# Substitutions in an antibody Fv against a thioredoxin domain

The target was a thioredoxin domain-containing protein from Bacteria candidate phyla.

Target sequence: MKIIKIGAKWCPGCIVMKPRWKEIEEKDTALKTVYYDFDENKKEIQEYVKKGSNLPVFIFIGEDGKELERLQGEVTAEILLGLIKKYKNK

Starting Fv: VH: EVQLVESGGGLVQPGGSLRLSCAASGFTLRVYTMHWVRQSPGKGLEWVARILVVRDYIRYADSVKGRFTISADTSKNTAYLQMNSLRAEDTAIYYCSRDYSLSDFAMGYWGQGTLVTVSS VL: DIQMTQSPILLSASVGDRVTITCRASQDIYLGVAWYQQRTNGSPRLLIYSDSKLQSGVPSRFSGSRSGTDFTLTISSLQPEDIADYYCQQEDSKSVTFGAGTKVEIK

The two are predicted to dock like this:
Amino acid sequence: MKIIKIGAKWCPGCIVMKPRWKEIEEKDTALKTVYYDFDENKKEIQEYVKKGSNLPVFIFIGEDGKELERLQGEVTAEILLGLIKKYKNK
Amino acid sequence: EVQLVESGGGLVQPGGSLRLSCAASGFTLRVYTMHWVRQSPGKGLEWVARILVVRDYIRYADSVKGRFTISADTSKNTAYLQMNSLRAEDTAIYYCSRDYSLSDFAMGYWGQGTLVTVSS
Amino acid sequence: DIQMTQSPILLSASVGDRVTITCRASQDIYLGVAWYQQRTNGSPRLLIYSDSKLQSGVPSRFSGSRSGTDFTLTISSLQPEDIADYYCQQEDSKSVTFGAGTKVEIK
Repeated sequence: MKIIKIGAKWCPGCIVMKPRWKEIEEKDTALKTVYYDFDENKKEIQEYVKKGSNLPVFIFIGEDGKELERLQGEVTAEILLGLIKKYKNK
Repeated sequence: EVQLVESGGGLVQPGGSLRLSCAASGFTLRVYTMHWVRQSPGKGLEWVARILVVRDYIRYADSVKGRFTISADTSKNTAYLQMNSLRAEDTAIYYCSRDYSLSDFAMGYWGQGTLVTVSS
Repeated sequence: DIQMTQSPILLSASVGDRVTITCRASQDIYLGVAWYQQRTNGSPRLLIYSDSKLQSGVPSRFSGSRSGTDFTLTISSLQPEDIADYYCQQEDSKSVTFGAGTKVEIK
């Protein structure tokens, strides 16, 4: 499983989520995550961001390349860890 | 409870200056995007400026760049709009507003407004 | 900058009518659009955010939608308390843009 993270420099919720993800990723070095900036990575985000979205966006992608789940906005570390566990071998 | 209270409006001559205040309560101003929005008599809404203090992120409408300055004093939980070189077309009710949440880009909270009149 | 062209400027309808207000963006918008109501002598009130999500306390007769660069606010059955001005709004990294507004009145 791989996680796509999308944020922007001017997005307050994105600022809040940065330390939450840092702590998770430091404790789980095998976790595959990718970050795209909404303004600087427009080509990359076209594949993932739905029109009408807010920021940040977190998208869980299975090993088959299919979307398993997506979250929008700030979320607790508990919610993220629960989804990471749920999709660990998918 | 989130509250925003504008003050500092009044009558001023063209070329003059005025400072508006937006006193915020019920939240920490430093972490939310704050806006000034104005409305000329009988006209629509016009965005003026925004500030996100925690990132030092400030943007202005083209119509006010170089004349207006948005700022904040986090110890007073207050945002400001310094308006210089005022013109007749700056006559409006000035609202401060806060985005609805940290992640939604929509103005969920508005003050009552303060009237600025620029006239000889 | 992105422009939001709002129509109609004036909408006159009867109580119970379905009314529709449209904003057209000058280019593609990925982030959500918001809609505001402003009653006479009142401050603006958020109705809709993220194109179609209702703000808490907003009656379910209000709805929002997106089709390409066209954004629509619909009131399914107009009520007397819906007499107000309505504005669409977008926000990006550079600026915030409102539509010019729609005045809704009872004929």

All structures and binding effects described here were computed, and none was measured. Numbering is sequential along each chain; H: and L: mark the heavy and light chains, and unprefixed residues belong to the target.

The starting design surrounded the exposed loop residue W10 with H:L52, H:Y57, H:F105, L:L31, L:E91 and L:S93. CDR-H3 reached G13, L55 and E74, while CDR-L1 lay along the K51–S53 loop. Each candidate was built from and compared with the best design so far, called the reference.

## 1. H:S103E/L:E91M

This candidate scored far below the starting design and could not be placed reliably. In CDR-H3, H:S103 had hydrogen-bonded to E74 and the backbones of L55 and E74; in CDR-L3, L:E91 had touched W10. Glutamate may have been repelled by E74, though either substitution could have been responsible.

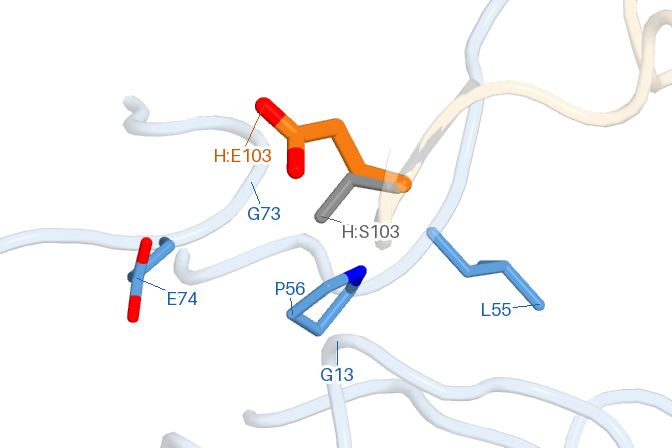
H:S103E is shown near L55, G73 and E74, with the old side chain gray, the new one orange and target residues blue. Throughout, dashed lines are the polar contacts of just the one model drawn; some don't hold up in repeat predictions, and the text doesn't count them.

## 2. H:F105Q/L:G32Y

The pair was predicted to weaken binding greatly, leaving the pose uncertain. H:F105 had rested against W10, C11, N54 and L55, a largely nonpolar patch that glutamine would probably cover poorly. L:G32 had formed a backbone hydrogen bond with S53, where tyrosine may have lacked room.

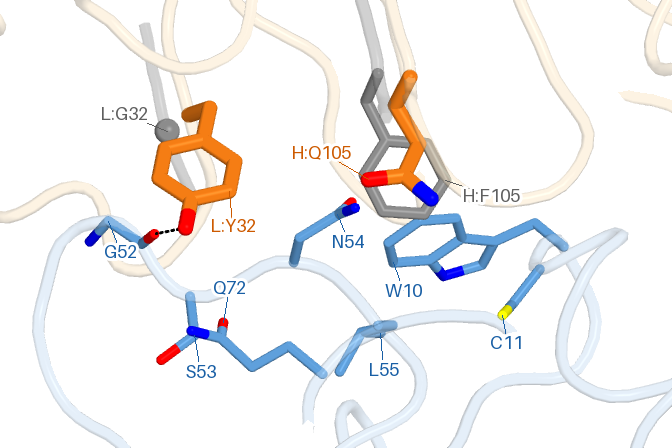
H:F105Q/L:G32Y is shown with W10, C11, S53, N54 and L55.

## 3. H:Y57E/L:G32W

These substitutions scored far below the reference, with no dependable pose. Glutamate replaced a CDR-H2 ring that had touched W10 with a charge. Tryptophan, like tyrosine before it, may have crowded the backbone approach to S53.

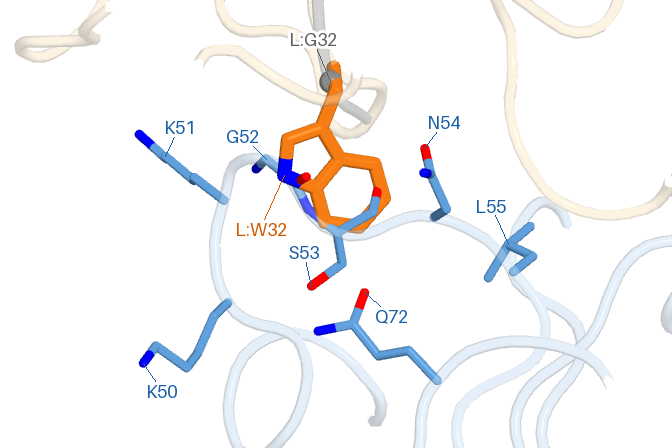
L:G32W is laid onto the earlier design's pose beside G52, S53 and N54.

## 4. H:R55N/H:Y57L

This CDR-H2 pair was predicted to strengthen binding and became the reference. Asparagine kept arginine's hydrogen bond to the K9 backbone and its I15 contact, while leucine touched K9 as well as W10. Removing a positive charge near K9 may have helped, although the H:D104 hydrogen bond to N54 was lost.

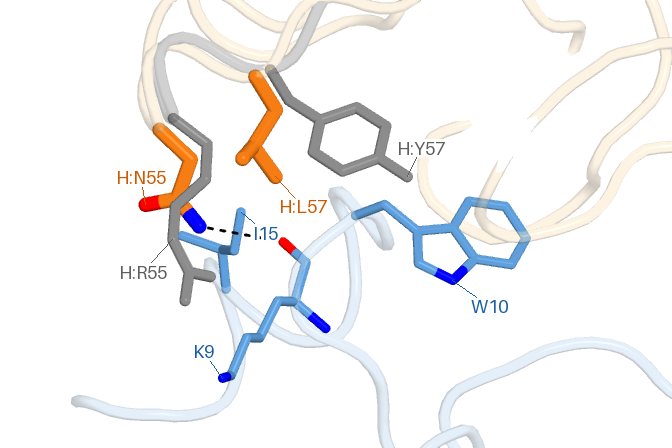
H:R55N/H:Y57L is shown with K9, W10 and I15.

## 5. L:E91Q/L:S93D

The candidate scored above the reference and replaced it. Both CDR-L3 positions still touched W10, and L:D93 also reached D39, bringing like charges together. Neutral glutamine may have suited the W10 ring better than glutamate, but the contacts did not clearly explain the gain.

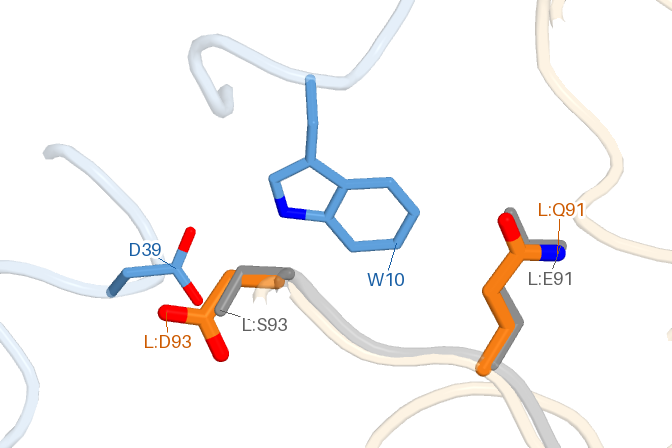
L:E91Q/L:S93D is shown beside W10 and D39.

## 6. L:L31Y/L:D93L

Binding was predicted to weaken sharply, and no trustworthy pose emerged. L:L31 had fitted among W10, F38 and L55, where tyrosine may have been too large. Leucine at L:93 removed the like charge near D39, but any benefit did not rescue the pair.

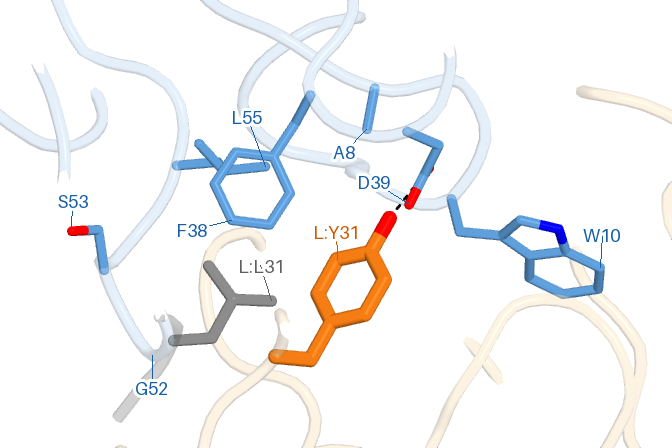
L:L31Y is shown among W10, F38 and L55.

## 7. H:L52W/H:S103K

This combination scored far below the reference, and its placement was unresolved. H:L52 had contacted W10 and P12, where tryptophan might not fit. Lysine removed the serine hydroxyl that had bonded to the L55 backbone, another plausible cost.

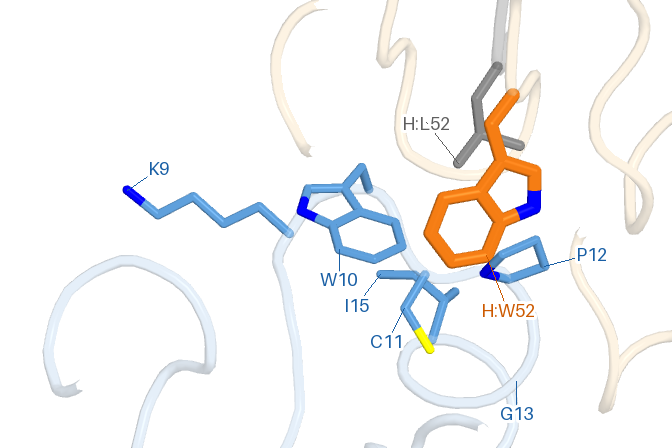
H:L52W is shown near W10, P12 and I15.

## 8. H:L102R/L:D93K

These substitutions were predicted to strengthen binding and were carried forward. In CDR-H3, arginine retained leucine's P12 and E74 contacts and backbone bond to G13, adding contact with V16 and a salt bridge to E74. L:K93 still touched W10 and D39, without the like charge. Both changes plausibly complemented acidic target residues. Elsewhere, L:Y30 gained Q46, while H:L52 lost W10 and H:L57 lost K9.

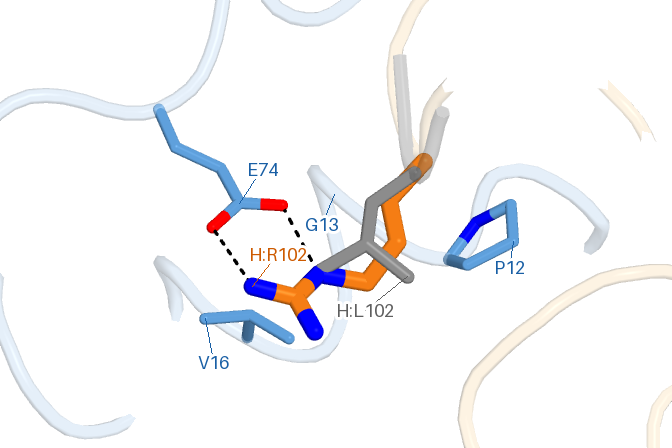
H:L102R is shown with P12, G13, V16 and E74.

## 9. H:T33F/L:K93W

The candidate scored below the reference. In CDR-H1, phenylalanine pressed against W10 and P12, which threonine had only grazed, while L:W93 kept W10 but lost D39. The H:N55–K9 and L:G32–S53 hydrogen bonds and the H:V54–I15 contact also disappeared, suggesting that the added bulk shifted the fit.

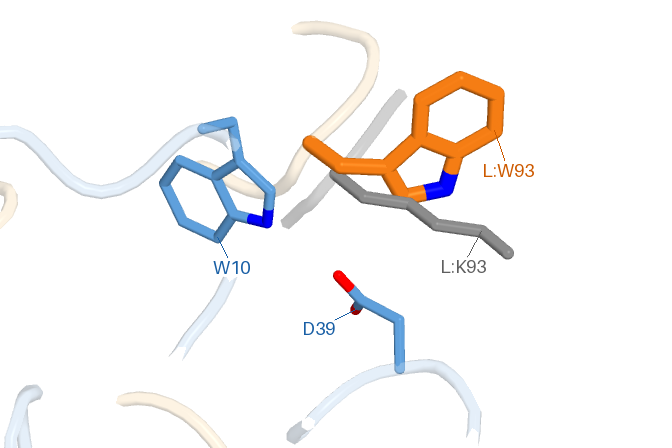
L:K93W is shown beside W10 and D39.

## 10. H:F105D/L:L31D

The two aspartates were predicted to weaken binding severely, and the pose became unreliable. The original side chains had both covered W10 and L55. Burying carboxylates there would probably cost hydration while sacrificing hydrophobic contact.

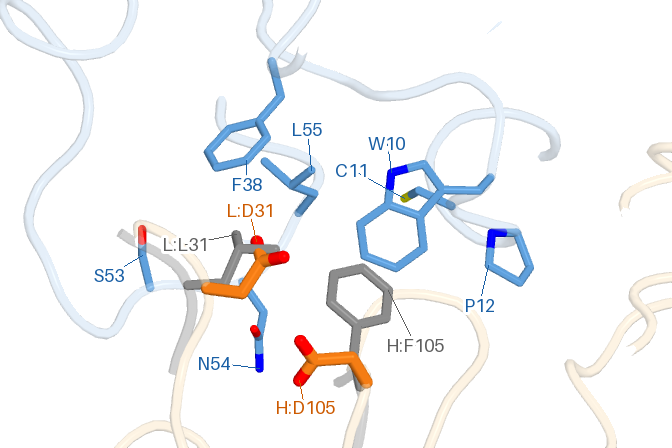
H:F105D/L:L31D is laid onto the earlier design's pose near W10, C11, F38 and L55.

## 11. H:S103Y/L:I29Y

This candidate scored about level with the reference, which was retained. H:Y103 traded the L55 hydrogen bond for a backbone-mediated one with Q72 and lay against G73 and E74, so bulk alone was tolerated there. L:I29 had grazed K51, but tyrosine found no stable partner. Losing the L:D28–K51 salt bridge, L:Y30–Q46 contact and L:G32–S53 bond may have offset any gain.

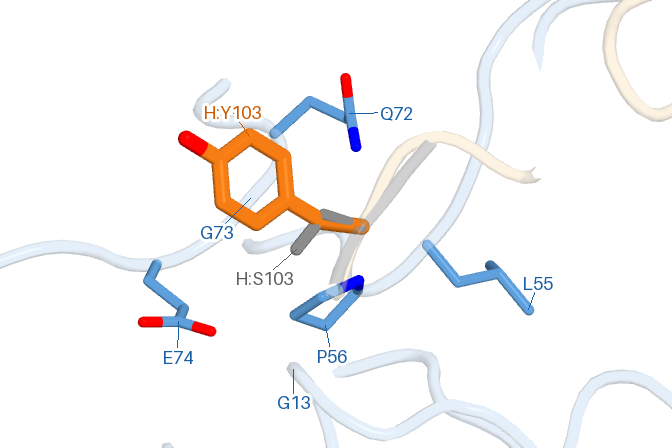
H:S103Y is shown with L55, Q72, G73 and E74.

## 12. L:Y30F/L:L31D

The CDR-L1 pair scored far below the reference and yielded no credible pose. L:Y30 had touched F38, Q46, V49 and K51 and bonded to G52 through its backbone. Phenylalanine removed only a hydroxyl, making aspartate among W10, F38 and L55 the likelier, though unisolated, cause.

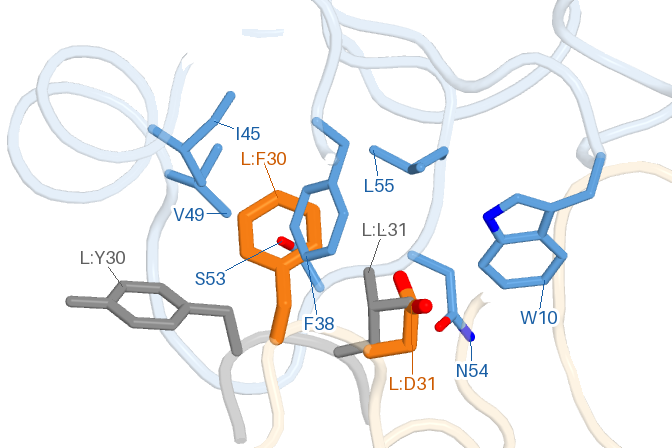
L:Y30F/L:L31D is laid onto the earlier design's pose near W10, F38, V49 and L55.

## 13. H:N55K/H:R102K

The two lysines were predicted to weaken binding. H:K55 kept I15 but lost the K9 backbone bond, and H:V54 lost I15. H:K102 retained P12 and the G13 bond but lost V16 and E74, including the salt bridge. Positive charge alone apparently could not replace arginine's reach and broad guanidinium group.

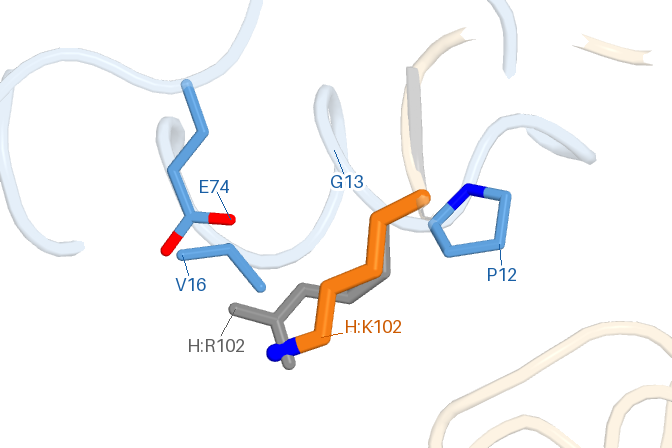
H:R102K is shown with P12, G13, V16 and E74.

## 14. H:L52F/H:F105I

This candidate scored far below the reference. H:F52 added I15 to its P12 contact, but H:I105 held only W10, losing C11 and L55. The H:V54–I15 contact and L:G32–S53 bond also vanished. Hydrophobicity at H:105 seemed insufficient without the ring's shape, although H:F52 may have contributed.

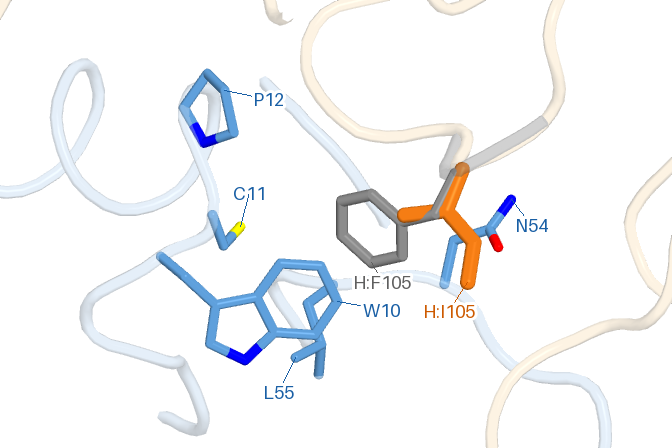
H:F105I is shown near W10, C11 and L55.

## 15. H:N55E/H:R102G

These substitutions were predicted to weaken binding greatly. H:E55 touched I15 but lacked a side-chain donor for the K9 backbone. Glycine preserved only the G13 backbone bond, giving up P12, V16 and E74. The larger drop than with the lysines was consistent with side-chain packing mattering at H:102.

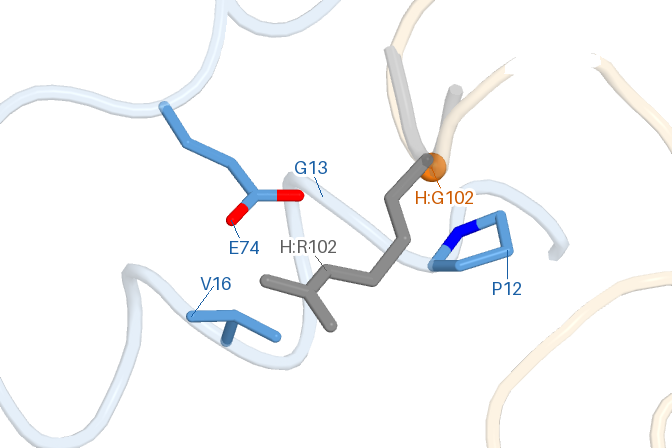
H:R102G is shown with P12, G13, V16 and E74.

## The final design and the target's preferences

Candidate 8 was best overall, carrying H:R55N/H:Y57L/H:L102R/L:E91Q/L:S93K. It scored far above the start and had a confidently predicted interface, which again included the H:D104–N54 hydrogen bond.

Final Fv: VH: EVQLVESGGGLVQPGGSLRLSCAASGFTLRVYTMHWVRQSPGKGLEWVARILVVNDLIRYADSVKGRFTISADTSKNTAYLQMNSLRAEDTAIYYCSRDYSRSDFAMGYWGQGTLVTVSS VL: DIQMTQSPILLSASVGDRVTITCRASQDIYLGVAWYQQRTNGSPRLLIYSDSKLQSGVPSRFSGSRSGTDFTLTISSLQPEDIADYYCQQQDKKSVTFGAGTKVEIK

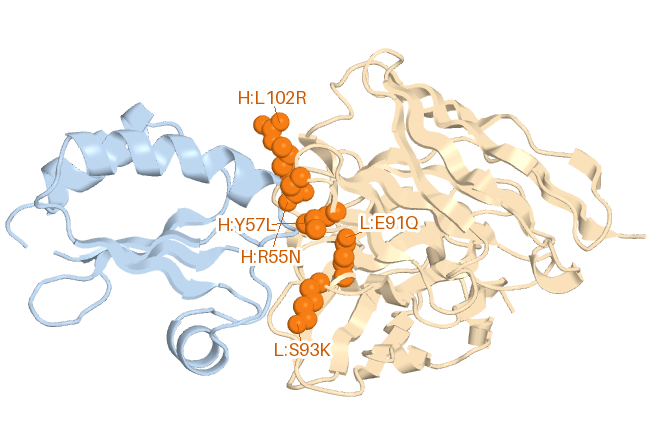
The final complex shows the target in pale blue, the binder in pale orange and side chains changed from the start as orange spheres.

Because substitutions came in pairs, individual preferences remain inferences. The predictions favored a hydrophobic core against W10 and L55, with phenylalanine at H:105 and leucine at L:31, flanked by leucines at H:52 and H:57 and neutral glutamine at L:91. At the rim, they favored arginine at H:102 for E74, lysine at L:93 near D39, and a neutral hydrogen-bond donor at H:55 for the K9 backbone. Along the K51–S53 loop, the best design kept aspartate at L:28, tyrosine at L:30 and glycine at L:32.

The predictions disfavored polar or charged replacements in the core, charge at H:103, and larger aromatic side chains at L:31, L:32 or H:52.